Minibinder design against a Natronoarchaeum output domain protein

The binder covers a surface formed by a helical stretch, an adjacent strand and the loop between them on the Halobacterial output domain-containing protein from Natronoarchaeum. This surface offers small and medium nonpolar side chains, several acidic residues, and strand backbone available for hydrogen bonding.

Target sequence, possibly a single domain of the protein: MQLLVNAADDRTGTDDDLPIDARIAEAVAEAKGVDALDLDPMYGVIDPDALDAAVRSMGPEGSVAFEYEGVSVTVTGDGRIDVDRPS

Starting minibinder, 72 residues: KKIKRIRIYLHFPRKNDEEDRDLLIEFAKELIEKLIRRYEEDDEDVEIEVIVRVKGRDGSEDIFRFFRKRRR

Structure prediction before any mutation:
Amino acid sequence: MQLLVNAADDRTGTDDDLPIDARIAEAVAEAKGVDALDLDPMYGVIDPDALDAAVRSMGPEGSVAFEYEGVSVTVTGDGRIDVDRPS
Amino acid sequence: KKIKRIRIYLHFPRKNDEEDRDLLIEFAKELIEKLIRRYEEDDEDVEIEVIVRVKGRDGSEDIFRFFRKRRR
């Protein structure tokens, strides 16, 4: 009887330790209504390792903003990702 | 062919003084250099702009713009 709870929690309950580029790609894909695998690689706009280092260095009040796949992406230093389609 | 245009905005809160600012400026320069190197092999012209905004303790902002064009 407890199988569903344990399996789901153990596998899907893992905190989001995904690399920041994967998290951004998912947010952008969702905003565009496409699969994340259909997006161009983010490193063509910004180095994901450099982005991660900048976000970690700036603290929770800082942010990085760039345009990716026609979507405005803002990443705050606390790791929050906001996306906004222009127009 | 296409011109690749890349624009990145960095917004840093200033927690301390000039040493934090200098480190952030060097980081912005490193970002530009990495992007230029990543496109070294391409035939496309690349325009990269990195804008760094550092918020001062009294609410003032310092703005630094770094712009590079790469052409064959």

All structures here are predicted, and every binding outcome is computed from them rather than measured.

In the starting design, the binder's first strand pairs with the target strand through backbone hydrogen bonds from Tyr9 to target Ala65 and from His11 to target Ser63. Binder Ile6, Ile8, Leu10, Phe12 and Pro13 add nonpolar contacts. The binder's first helix meets the helical stretch through Phe27, Leu31, Arg38 and Tyr39. Each trial modifies the baseline, the best design so far, and all changes refer to binder positions.

Trial 1. With I6K, F27I and Y39M, computed binding stays about level. Lys6 keeps the contact with target Val45 and adds a hydrogen bond to the backbone of Gly44, while Met39 loses the bond that tyrosine made to that same glycine. Ile27 leaves target Ala50 and Ala53, retains Ala54 and reaches Ser57. Binder Lys34 and Leu35 also gain contacts with target Ala50 and Ile46, respectively. Gains and losses may offset each other, and the baseline stands.

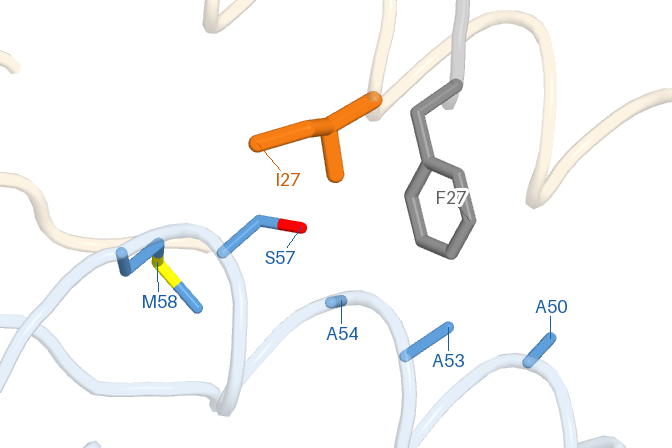
F27I near target Ala50, Ala53, Ala54 and Ser57, with the old side chain in gray, the new one in orange and target residues in blue. The close-ups each come from a single predicted structure, whose polar contacts are dashed; some don't hold up in repeat predictions, and the text doesn't count them.

Trial 2. Y9V and P13R send computed binding down. In the baseline, Tyr9 lies against target Ala65, and Pro13 rests on the target loop at Met58, Glu61 and Gly62. Valine offers less surface than tyrosine, and arginine replaces a rigid ring with a flexible charged chain. Either could loosen the strand, but the variant cannot be placed reliably on the target. Both changes are dropped.

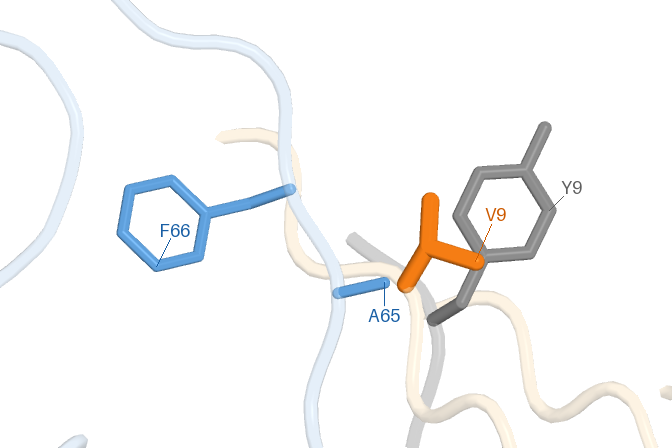
Y9V beside target Ala65 and Phe66.

Trial 3. After I6R, R7H and L10N, computed binding goes down sharply. Ile6 and Leu10 originally contact target Val45 and Val64, respectively, whereas Arg7 only grazes the target strand. Putting polar side chains against both valines plausibly costs hydrophobic packing, although no dependable model of the complex confirms this. The variant is discarded.

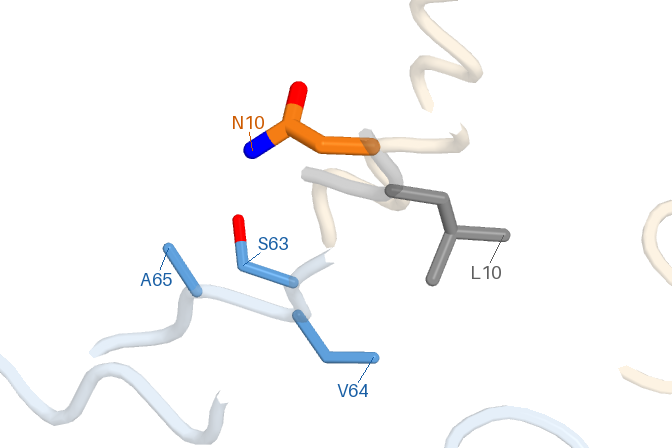
L10N, laid onto the earlier design's pose, with target Ser63, Val64 and Ala65.

Trial 4. Computed binding goes down with K4H, I8M, H11Y and F27L. In the baseline, Lys4 skims target Gly44, Ile8 meets target Ile46, His11 pairs with target Ser63, and Phe27 covers the alanines of the target helix. The new contacts are uncertain, so the loss cannot be traced to any one change, and the set is rejected.

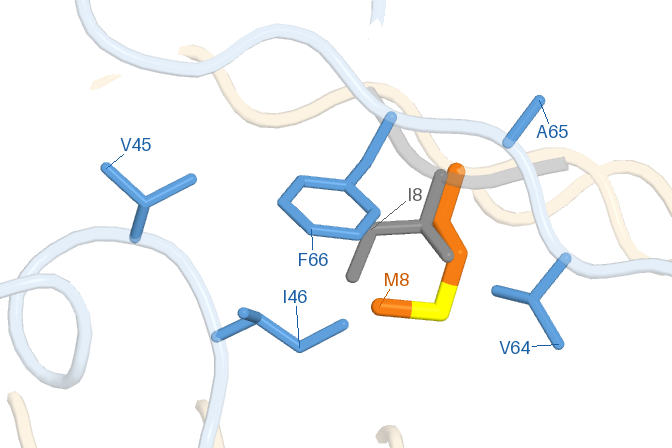
I8M among target Val45, Ile46, Val64 and Phe66.

Trial 5. R38K alone brings computed binding down. Arg38 lies against target Tyr43 and forms a salt bridge with Asp47. Lysine preserves the charge, yet the variant has no well-defined placement. Arginine's reach and flat guanidinium group probably suit this aromatic and acidic pair better, and Arg38 stays.

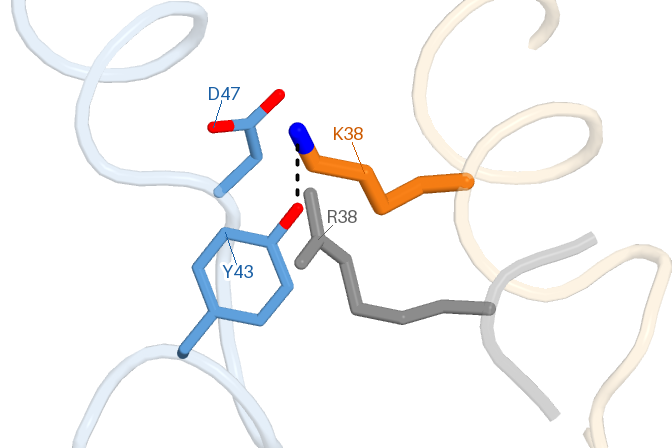
R38K with target Tyr43 and Asp47.

Trial 6. With I6V, R7A and Y9I, computed binding goes down. All three shrink side chains on the binder's first strand, where Ile6 contacts target Val45, Tyr9 contacts target Ala65, and Arg7 brushes the target from Ala65 to Glu67. Lost packing is a possible cause, but the variant's position is unresolved. The baseline is retained.

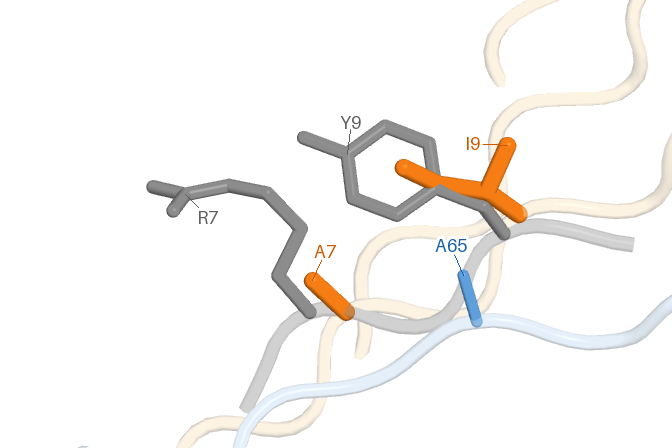
Y9I and R7A near target Ala65.

Trial 7. I8V, K15R, K34I and Y39F together take computed binding down. Valine shortens the side chain facing target Ile46, and phenylalanine lacks the hydroxyl with which Tyr39 can bond to the backbone of target Gly44. Binder Lys15 and Lys34 make only marginal contact in this baseline. The changes at 8 and 39 are thus plausible causes, though neither is isolated and the new arrangement is uncertain. None is kept.

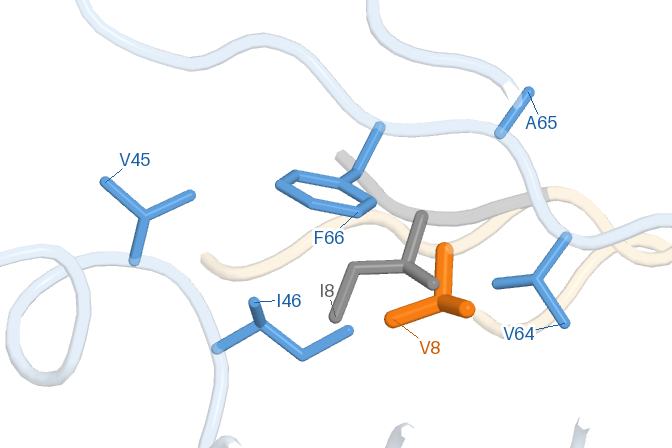
I8V facing target Val45, Ile46, Val64 and Phe66.

Trial 8. Computed binding also goes down with I8Y and P13T. Tyrosine may be too bulky for the place Ile8 occupies against target Ile46, and threonine gives up the proline ring that sits on the target loop. Without a reliable complex these remain inferences, and the pair is set aside.

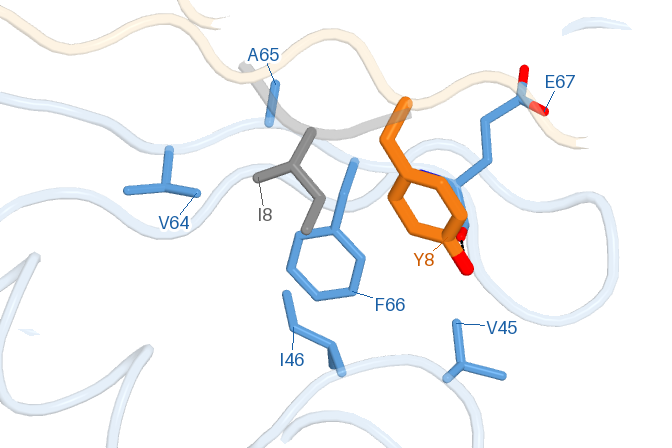
I8Y with target Val45, Ile46, Val64 and Phe66.

Trial 9. R7P, H11F, F12Y and L31I move computed binding down. The last three alter residues that contact target Ser63, Met58 and Ala50, respectively. Arg7 contributes little contact, but proline lacks a backbone NH and could distort the pairing strand. The prediction is too uncertain to separate these effects, and the starting design remains the baseline.

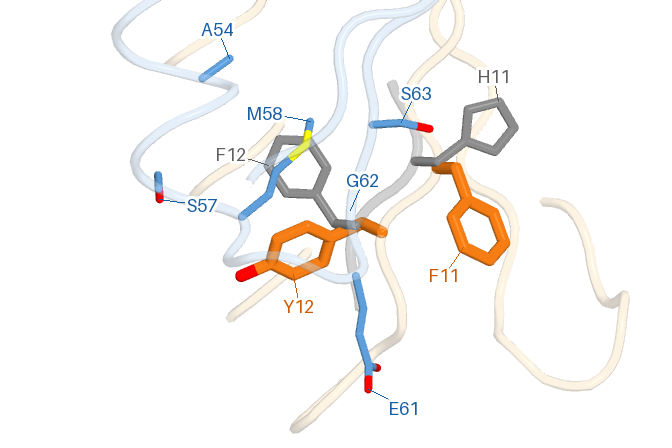
H11F and F12Y near target Ala54, Ser57, Met58 and Ser63.

Trial 10. With F27L alone, computed binding goes up by a large margin. Phe27 spans target Ala50, Ala53 and Ala54, whereas Leu27 concentrates on Ala54. Binder Leu35 gains contact with target Val45, and His11 loses its packing against target Ser63 but keeps the backbone bond. The smaller side chain may let the binder helix settle better on this alanine-rich face. Isoleucine in trial 1 and leucine in trial 4 bring no net gain, perhaps because accompanying changes mask the benefit. F27L enters the baseline.

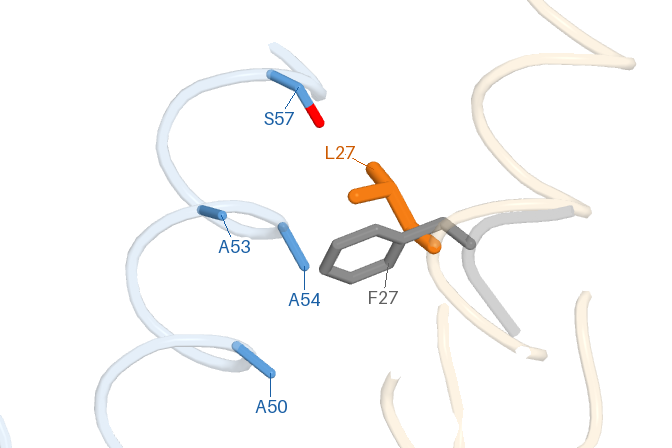
F27L against target Ala50, Ala53, Ala54 and Ser57.

Trial 11. I6V, I8M, L10F and P13S drive computed binding far down. The original residues meet target Val45, Ile46, Val64 and the loop at Glu61 and Gly62, in that order. Three replacements are still hydrophobic, so side-chain shape may matter here, although losing the proline could also explain the drop. No trustworthy placement emerges, and the changes are dropped.

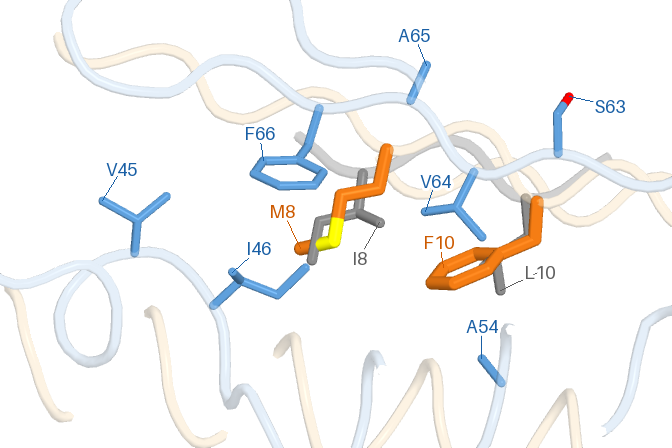
I8M and L10F among target Ile46, Ala54, Val64 and Phe66.

Trial 12. Computed binding goes up with H11F, L31M and D42S. Phe11 preserves the bond to target Ser63, which uses only backbone atoms. Met31 contacts target Ala50, where Leu31 in the baseline reaches both Ile46 and Ala50. Position 42 has no stable target contact before or after, and binder Tyr9 loses its packing against target Ala65. These contacts do not explain the gain. All three changes are carried forward.

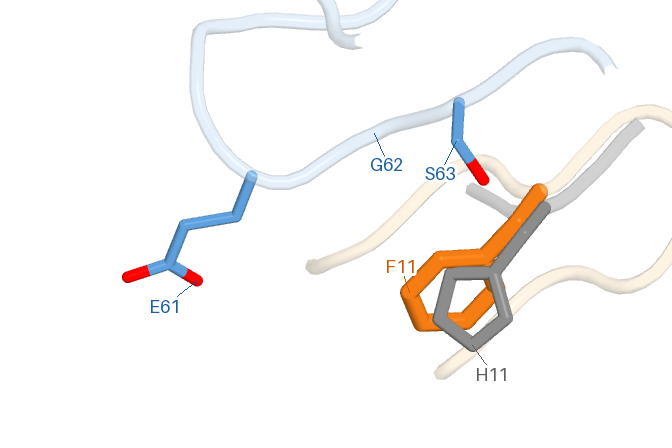
H11F beside target Glu61, Gly62 and Ser63.

Trial 13. K34R leaves computed binding essentially unchanged. In the current baseline, Lys34 already lies against target Asp47 and forms a salt bridge with it, and arginine does the same. Unlike position 38, this position appears to accept either positive side chain. The baseline keeps lysine.

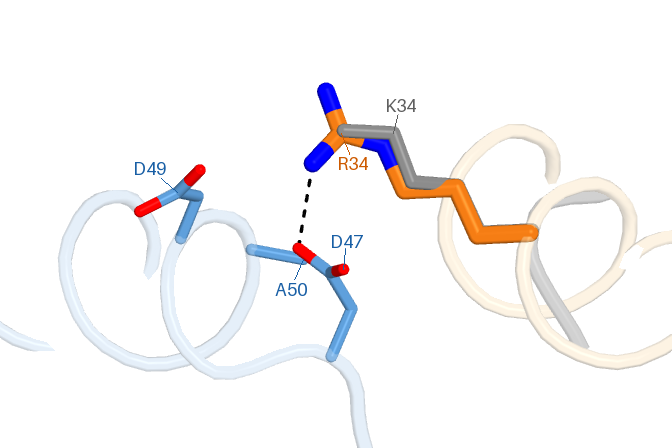
K34R with target Asp47, Asp49 and Ala50.

Trial 14. With K34R and K69R, computed binding holds steady. The salt bridge to target Asp47 persists, and position 69, on the binder's third strand, makes no lasting target contact with either side chain. Binder Leu10 and Lys15 lose their packing against target Val64 and Met58, respectively, at no evident cost. The pair is not adopted.

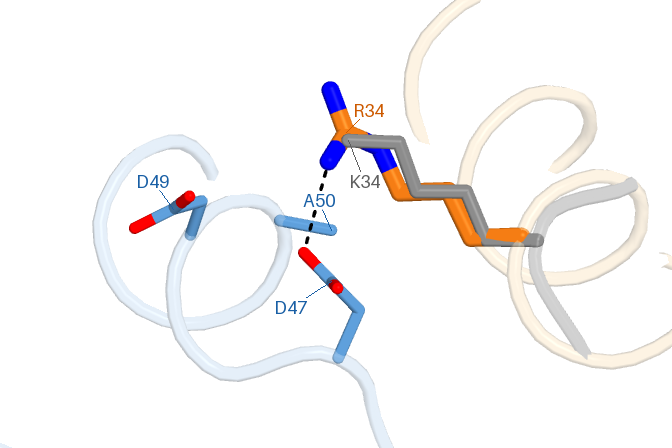
K34R near target Asp47, Asp49 and Ala50.

Trial 15. F12Y, A28G and R70K make no clear difference to computed binding. Tyr12 contacts target Met58 as phenylalanine does, and positions 28 and 70 stay out of the interface. Binder Leu24 gains contacts with target Ala54 and Met58, while Leu10 loses target Val64 and Lys15 loses both target Met58 and its hydrogen bond to the Ser57 backbone. These shifts may cancel, and the baseline stands.

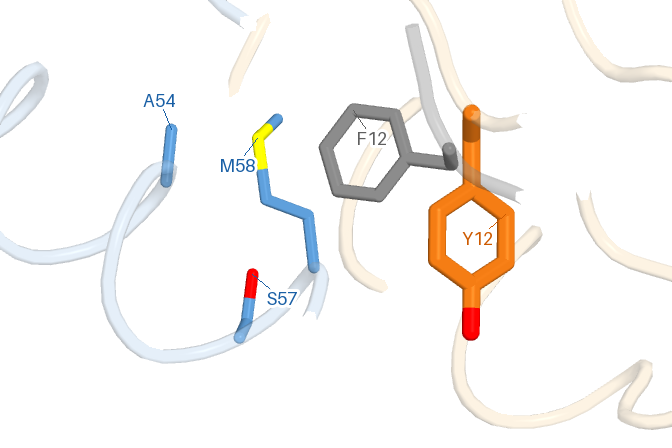
F12Y beside target Ala54, Ser57 and Met58.

Trial 16. K1S, L23R, A28G and K34R push computed binding up. Arg34 retains the salt bridge to target Asp47, positions 1 and 28 remain without stable contacts, and Arg23 just reaches target Ser57, where leucine had no steady contact. K34R and A28G appear earlier in neutral trials, which points tentatively to the other changes or to the combination, but the contacts offer no clear explanation. All four join the baseline.

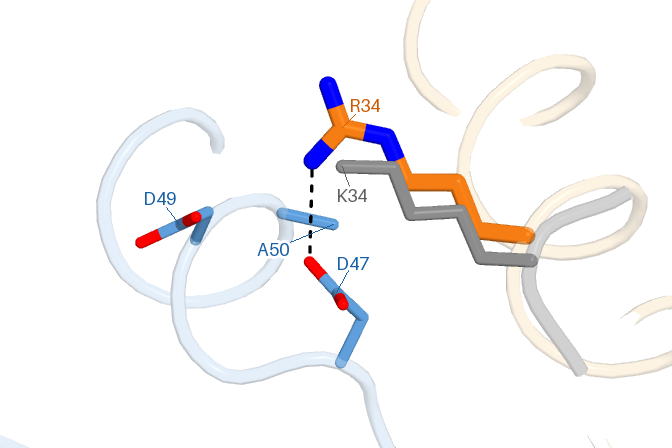
K34R alongside target Asp47, Asp49 and Ala50.

Trial 17. With R14N and D22R, computed binding goes up. Arg14, in a binder loop, forms a salt bridge with target Glu61, which Asn14 only grazes. Position 22 has no stable target contact in either form, so direct contacts do not account for the gain. The pair makes the binder's net charge more positive, which might suit this acidic target. Both changes are kept.

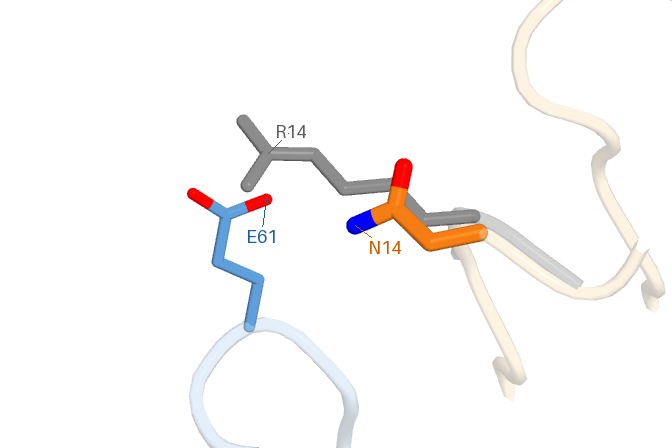
R14N near target Glu61.

The design from trial 17 is the best overall, with computed binding far above the start and a confidently predicted interface. It carries K1S, H11F, R14N, D22R, L23R, F27L, A28G, L31M, K34R and D42S.

Final sequence: SKIKRIRIYLFFPNKNDEEDRRRLIELGKEMIERLIRRYEESDEDVEIEVIVRVKGRDGSEDIFRFFRKRRR

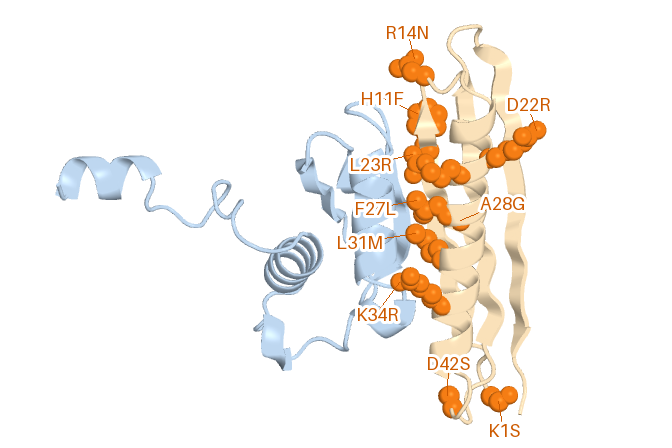
The whole final complex, with the target in pale blue, the binder in pale orange and side chains that differ from the start as orange spheres.

Against this target, the predictions favor a binder strand that pairs through positions 9 and 11 with the backbone of target Ala65 and Ser63. Along it, aliphatic Ile6, Ile8 and Leu10 meet target Val45, Ile46 and Val64, and an aromatic ring at 12 covers target Met58. Binder Pro13 fits against the target loop, and Lys15 bonds to the backbone of target Ser57.

On the binder helix, the clearest preference is for leucine over phenylalanine at 27, facing target Ala53 and Ala54. Nonpolar Met31 and Leu35 extend the packing, and Tyr39 bonds to the backbone of target Gly44. Target Asp47 is best served by arginine at 38, with either lysine or arginine at 34. The predictions disfavor lysine at 38 and, on the weaker evidence of combined changes, replacing Ile8, Tyr9, Leu10 or Pro13 or putting proline at 7.